User: A proline tucked between a cysteine and a tyrosine marks this site on a putative glutathione S-transferase from Leptospiraceae. How does a nanobody fit it?

Target: MIRLYQYDSCPYCYRVRQSISALGLVEGKDYELVEARNGTAGREEVIRLGGISQVPFLVDGGVKMYESLDIIDYLEKKFS

Starting nanobody: QVQLQESGGGLVQAGGSLRLSCVASGRISDDDIMVWFRQAPGKERKFVAAIIGSVTFYAESVKGRFTISRDNAKNTVHLQMNSLKPEDTAVYYCHSLGRSPEYSYWGKGTQVTVSS

Structure prediction before any mutation:
């Protein structure tokens, strides 16, 4: 299960969510969204897992990455 | 290659308005994130507003006062800044982020100074 740490009003997170939709991924089956605006438990997890306070952040098993374009590239390679 | 050129900055009294423009020398796609950042002296560059297609995003500090818009016919993005405050003083940068890192472009910036 892929976890995407993000929040609704983040433009870079929005771009990742659009890519997820275009790939036909199903929430709860392929991925889950984790709320990660400043001050949330999700943001604290981002810092703990990746070392910096930045979203979007992807976790897929042992794979962890920042940067919306890198995340999109990863998803496209995995699911197409 | 795309070159970005900002204009419309200047000196304005608090409560006043300015309209920034960012003209791209090449075609910009609806898929591109067009962003305004600002940088006050001694501070890091901070997000102000973004537009993707027709969907807009704003920093809380500018919401309700600033409006981002796009004119696709002119390859131009605008930032209408109303009710300006001294804390809005900064260099404003236009940024374009395409579908890959090689299509990431920055303008040179335009100075906005808001006097009390």
């Amino acid at each position: 299960m892929i976890r995407l740490y993000q929040y609704d009003s983040c433009p870079y997170c929005y771009r990742v969510r659009q890519s997820i939709s275009a790939l036909g991924l199903v929430e709860g089956k392929d991925y889950e969204l984790v709320e990660a605006r400043n001050g949330t438990a999700g943001r604290e997890e981002v810092i703990r897992l990746g070392g910096i306070s930045q979203v979007p952040f992807l976790v897929d098993g042992g794979v962890k990455m920042y940067e919306s374009l890198d995340i999109i590239d990863y998803l496209e390679k995995k699911f197409s | 290659q795309v070159q970005l050129q900002e204009s419309g900055g200047g000196l304005v009294q608090a409560g006043g308005s300015l309209r920034l423009s960012c003209v791209a020398s090449g075609r910009i796609s609806d898929d591109d994130i067009m962003v305004w950042f600002r940088q006050a002296p001694g501070k890091e560059r901070k997000f102000v507003a973004a537009i993707i297609g027709s969907v807009t995003f704003y920093a809380e500090s500018v919401k309700g006062r600033f409006t981002i818009s796009r004119d696709n016919a002119k390859n131009t993005v605008h930032l209408q800044m109303n009710s300006l405050k001294p804390e809005d003083t900064a260099v404003y940068y236009c940024h374009s982020l395409g579908r890959s890192p090689e299509y990431s472009y920055w303008g040179k910036g335009t100075q906005v100074t808001v006097s009390s």

Reply: The nanobody's Phe47, Ala50, Ile52 and Phe57 gather around the target's Pro11, while CDR3 reaches the target's Arg15, Leu69 and Glu76. Numbering is sequential along each chain. Every structure and outcome here is computed, with nothing measured in a lab.

User: All mutations are in the nanobody. What about valine 35 to isoleucine, leucine 97 to glutamate and serine 100 to arginine?

Reply: The candidate ranks about level, so the start remains the baseline. Glu97 adds a hydrogen bond to the target's Tyr12 but gives up packing on Leu69, possibly an even trade. Positions 35 and 100 still only graze the target.

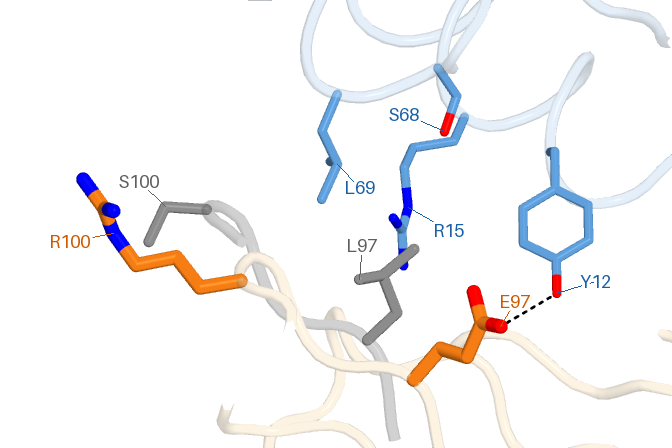
Leucine 97 to glutamate and serine 100 to arginine near Tyr12 and Leu69, with old side chains gray, new ones orange and target residues blue. These views use one predicted model apiece and draw its polar contacts as dashes; the text goes by what most predictions agree on, which may be fewer bonds.

User: Arginine 99 to tyrosine, proline 101 to lysine and glutamate 102 to arginine?

Reply: These are predicted to strengthen binding and become the baseline. Tyr99 swaps a salt bridge to the target's Glu76 for a hydrogen bond and packs against Arg15, Leu69 and Ile72. Arg102 takes over the bridge, while position 101 loses its Leu69 contact. The gain may come from adding a ring while keeping the charge pair.

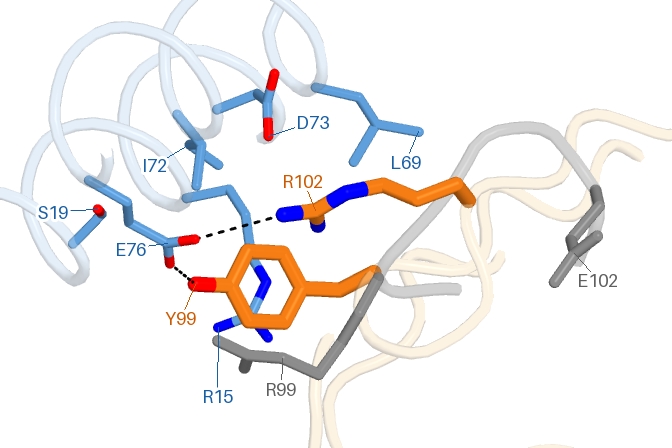
Arginine 99 to tyrosine and glutamate 102 to arginine beside the target's Arg15, Ile72 and Glu76.

User: Phenylalanine 57 to lysine and tyrosine 99 to alanine?

Reply: This candidate ranks far lower, with no reliable pose. It removes two rings, one covering the target's Ser9, Cys10, Pro11 and Tyr14, the other lying against Arg15 and Ile72. Either loss could be responsible.

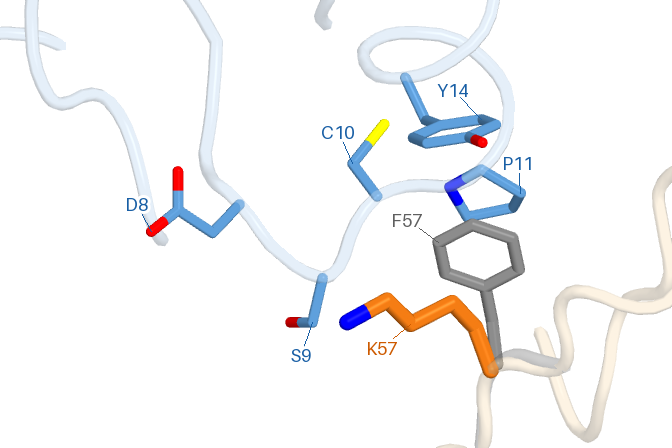
Phenylalanine 57 to lysine, overlaid on the baseline pose near the target's Pro11 and Tyr14.

User: Isoleucine 33 to tryptophan, phenylalanine 57 to valine, leucine 97 to isoleucine and glycine 98 to valine?

Reply: Expected affinity falls sharply, and the placement is uncertain. Tryptophan may crowd the target's Pro11, Tyr12 and Arg15, where Ile33 fits, and Val57 offers less surface than a ring.

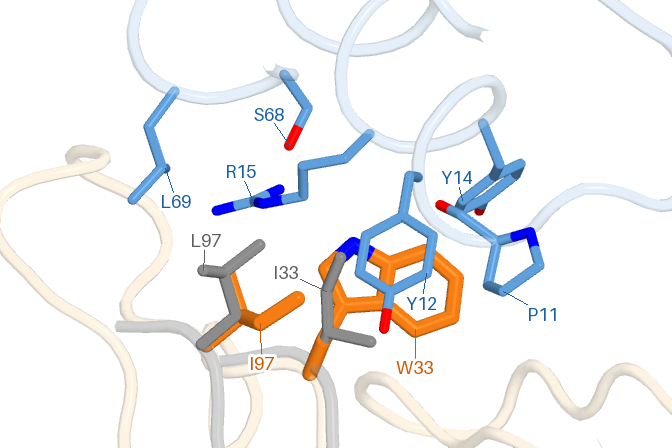
Isoleucine 33 to tryptophan and leucine 97 to isoleucine, overlaid on the baseline pose near the target's Tyr12 and Arg15.

User: Tyrosine 99 to leucine, arginine 102 to methionine and tyrosine 103 to valine?

Reply: They are predicted to weaken binding. Leu99 only brushes the target's Arg15 and Leu69, and both links to Glu76 vanish. A new salt bridge from the nanobody's Lys101 to the target's Asp70 apparently cannot compensate.

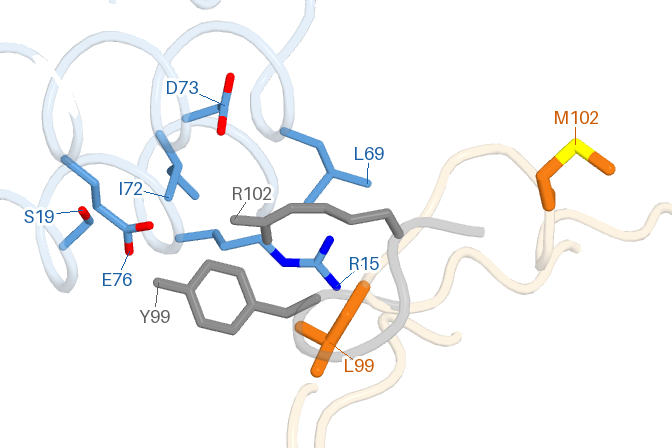
Tyrosine 99 to leucine and arginine 102 to methionine near the target's Arg15 and Glu76.

User: Phenylalanine 57 to isoleucine, leucine 97 to tyrosine, tyrosine 99 to isoleucine and arginine 102 to tyrosine?

Reply: The set ranks much lower and yields no trustworthy complex. Both established rings go, along with the charge that pairs with the target's Glu76, so no single cause stands out.

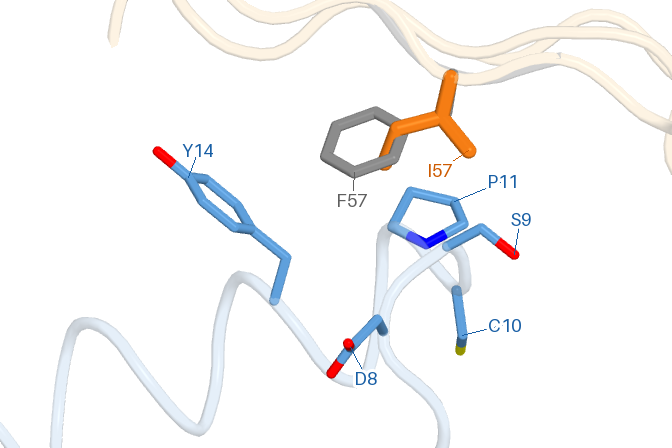
Phenylalanine 57 to isoleucine, overlaid on the baseline pose near the target's Cys10, Pro11 and Tyr14.

User: Leucine 97 to isoleucine alone?

Reply: It is expected to enhance affinity and is carried forward. Ile97 touches the same target residues, Tyr12 and Leu69, while the nanobody's Tyr99 moves its hydrogen bond from Glu76 to Ser68. Branching nearer the backbone may reshape the loop, but the contacts don't clearly explain the gain.

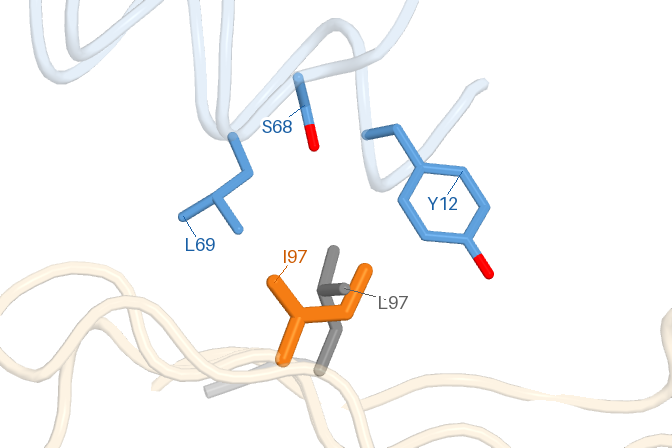
Leucine 97 to isoleucine beside the target's Tyr12, Ser68 and Leu69.

User: Aspartate 32 to valine, alanine 50 to phenylalanine, valine 55 to alanine and glycine 98 to serine?

Reply: The candidate ranks higher and becomes the baseline, in a shifted pose. Where Ala50 reaches only the target's Pro11, Phe50 also covers Ser9, Cys10 and Tyr14. Ser98 gains a backbone hydrogen bond to Arg15, Ala55 lets go of Tyr14, and position 32 stays clear. The nanobody's Asp31 switches from Arg15 to Gln18. The broad ring plausibly helps, though its effect isn't isolated.

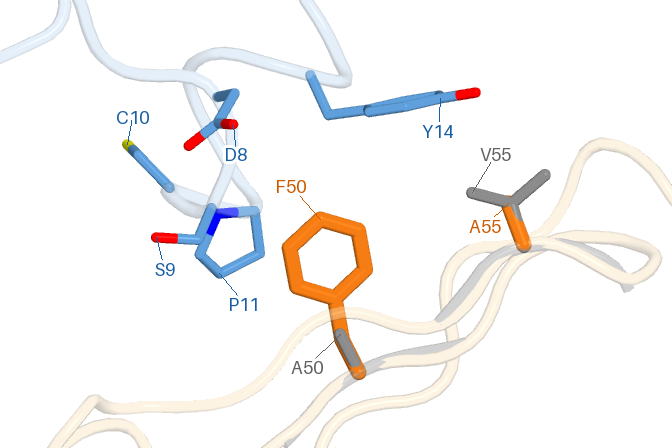
Alanine 50 to phenylalanine and valine 55 to alanine near the target's Pro11 and Tyr14, with the old binder overlaid on the new pose.

User: Phenylalanine 50 to isoleucine, phenylalanine 57 to leucine and serine 98 to aspartate?

Reply: Predicted binding weakens greatly, leaving no dependable pose. Aliphatic side chains may not replace two flat rings against the target's Ser9 and Tyr14, and Asp98 adds a charge that could be hard to accommodate.

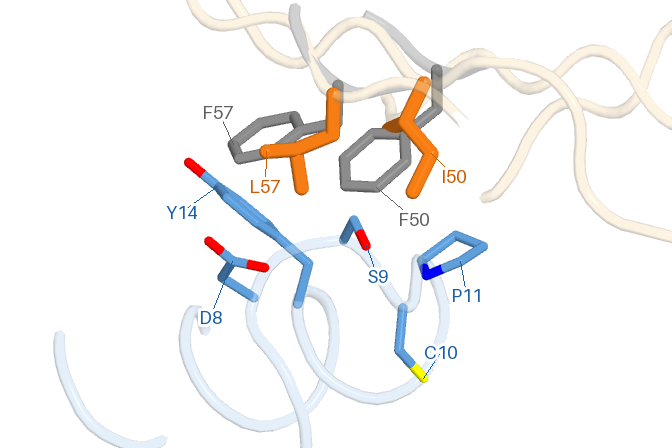
Phenylalanine 50 to isoleucine and phenylalanine 57 to leucine, overlaid on the baseline pose near the target's Ser9 and Tyr14.

User: Isoleucine 52 to histidine and tyrosine 99 to phenylalanine?

Reply: The pair is expected to reduce affinity, although His52 adds a hydrogen bond to the target's Tyr14. Phe99 keeps Gln18 but leaves Ser19, Ala22 and Ile72 for Tyr14 and Arg15. The missing hydroxyl may help position the ring, or His52 may disturb the fit.

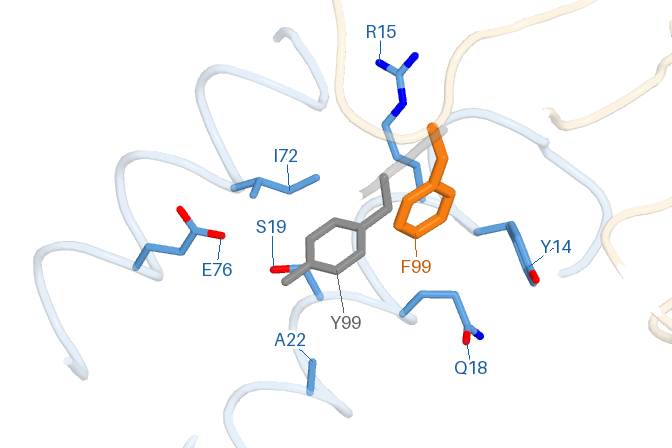
Tyrosine 99 to phenylalanine among the target's Tyr14, Gln18, Ala22 and Ile72.

User: Tyrosine 58 to phenylalanine and isoleucine 97 to asparagine?

Reply: This ranks far below the baseline, with no convincing pose. Tyr58 hardly meets the target, whereas Ile97 rests on its Tyr12 and Arg15, so the small polar Asn97 is the likelier cause.

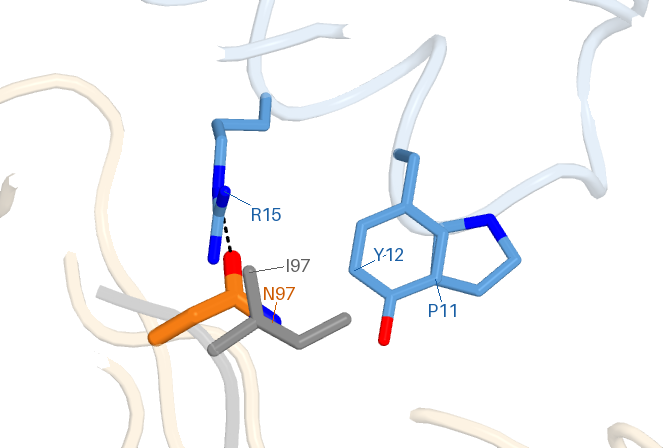
Isoleucine 97 to asparagine beside the target's Pro11, Tyr12 and Arg15.

User: Isoleucine 97 back to leucine, with tyrosine 103 to threonine?

Reply: Together they are predicted to strengthen binding, making a new baseline. Leu97 adds the target's Pro11 to Tyr12 and Arg15. Thr103 keeps a backbone hydrogen bond to Arg15, and the nanobody's Ser104 gains a hydrogen bond there as Ser98 loses one. Leucine may suit the shifted pose, though threonine could contribute too.

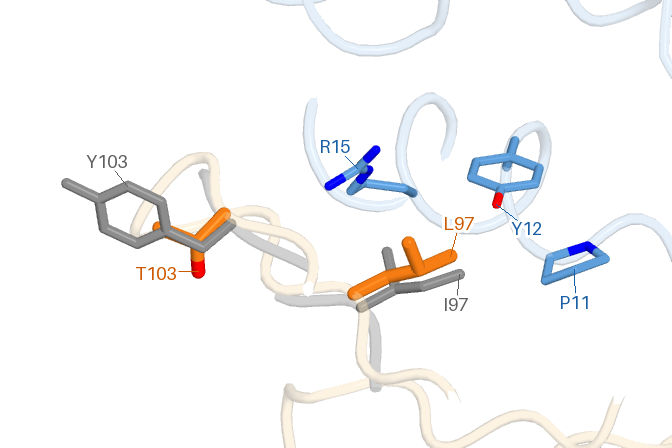
Isoleucine 97 to leucine and tyrosine 103 to threonine near the target's Pro11, Tyr12 and Arg15.

User: Isoleucine 33 to leucine, phenylalanine 57 to histidine, serine 98 to glycine and tyrosine 99 to valine?

Reply: A large drop in affinity is expected. Tyr99 spans the target's Arg15, Gln18, Ser19, Ala22 and Ile72 and hydrogen-bonds to Glu76, but Val99 reaches only Arg15. His57 loses Ser9, and Leu33's added contact with Pro11 seems insufficient to offset these losses.

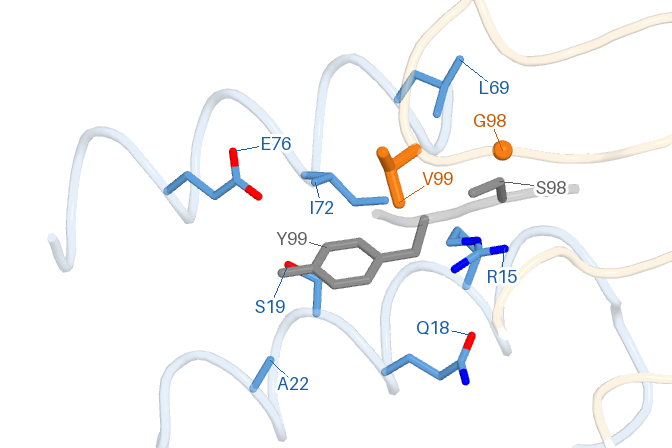
Tyrosine 99 to valine and serine 98 to glycine near the target's Arg15, Ile72 and Glu76.

User: Tyrosine 99 to glutamine alone?

Reply: That single mutation ranks far lower. Gln99 retains the target's Gln18 and Ser19 but loses Arg15, Ala22, Ile72 and Glu76. A flexible amide apparently cannot stand in for a broad ring tipped with a hydroxyl.

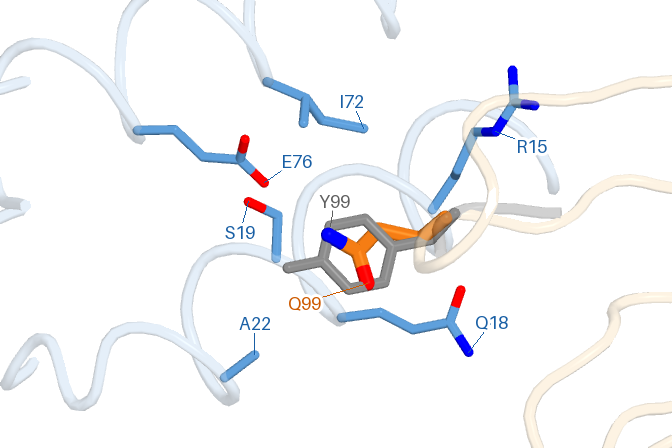
Tyrosine 99 to glutamine near the target's Gln18, Ser19, Ile72 and Glu76.

User: Aspartate 31 to threonine, isoleucine 33 to alanine, phenylalanine 57 to asparagine and tyrosine 58 to glutamine?

Reply: They are predicted to weaken binding severely, and no pose is credible. Ile33 and Phe57 both lean on the target's Tyr14, so shrinking them probably strips away nonpolar packing. Asp31 bonds to Gln18 through its backbone, which threonine could in principle preserve.

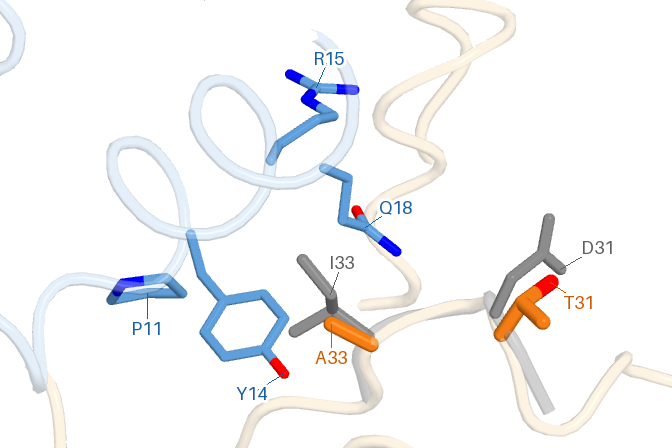
Isoleucine 33 to alanine and aspartate 31 to threonine, overlaid on the baseline pose near the target's Tyr14, Arg15 and Gln18.

User: Phenylalanine 50 to tyrosine, phenylalanine 57 to leucine and leucine 97 to glutamine?

Reply: The candidate ranks much lower, its placement unresolved. Positions 50 and 97 both press on the target's Pro11, which offers polar side chains no hydrogen-bond donor, and another ring is lost at 57. Any of these could matter.

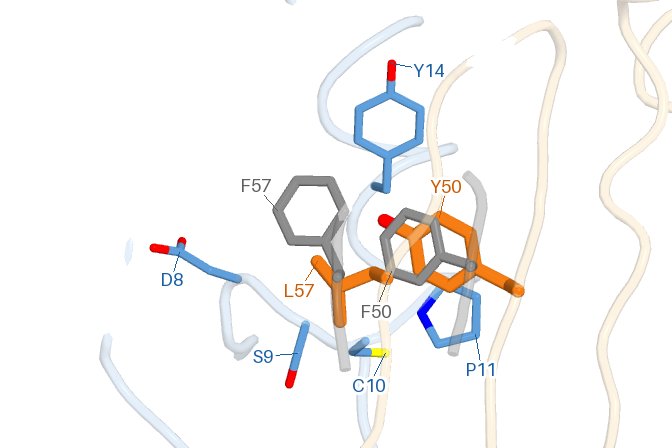
Phenylalanine 50 to tyrosine and phenylalanine 57 to leucine near the target's Ser9, Pro11 and Tyr14.

User: Which design comes out best, and what does this target want?

Reply: The baseline carrying Leu97 and Thr103 ranks far above the start, with a confidently predicted interface.

Final nanobody: QVQLQESGGGLVQAGGSLRLSCVASGRISDDVIMVWFRQAPGKERKFVAFIIGSATFYAESVKGRFTISRDNAKNTVHLQMNSLKPEDTAVYYCHSLSYSKRTSYWGKGTQVTVSS

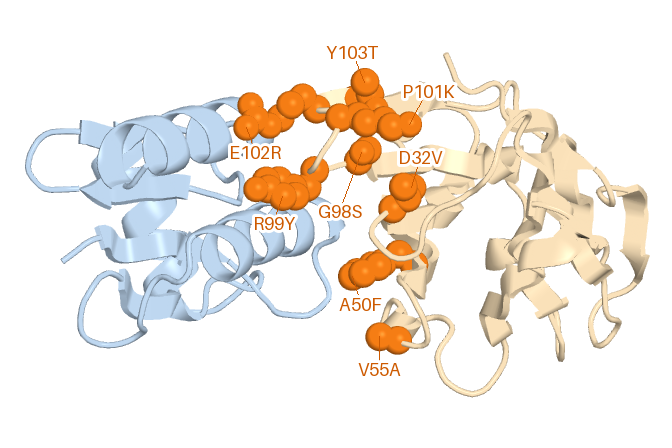
The whole final complex, with the target pale blue, the nanobody pale orange and side chains that differ from the start as orange spheres.

The predictions favor nonpolar cover over the target's Ser9 to Tyr14, supplied by the nanobody's Phe50, Phe57, Ile33, Ile52 and leucine or isoleucine at 97, depending on pose. They also favor Tyr99 stretching from the target's Arg15 to Ile72 and Glu76, a positive Arg102 facing Asp73 and Glu76, and hydrogen bonds to Arg15 from Thr103's backbone and Ser104.

Above all, they argue against replacing Tyr99, where one mutation alone is costly. Every candidate lacking Phe57 also ranks far lower, though always with other changes. In the final pose, they likewise discourage polar side chains at 97 and trading broad packing for an extra hydrogen bond.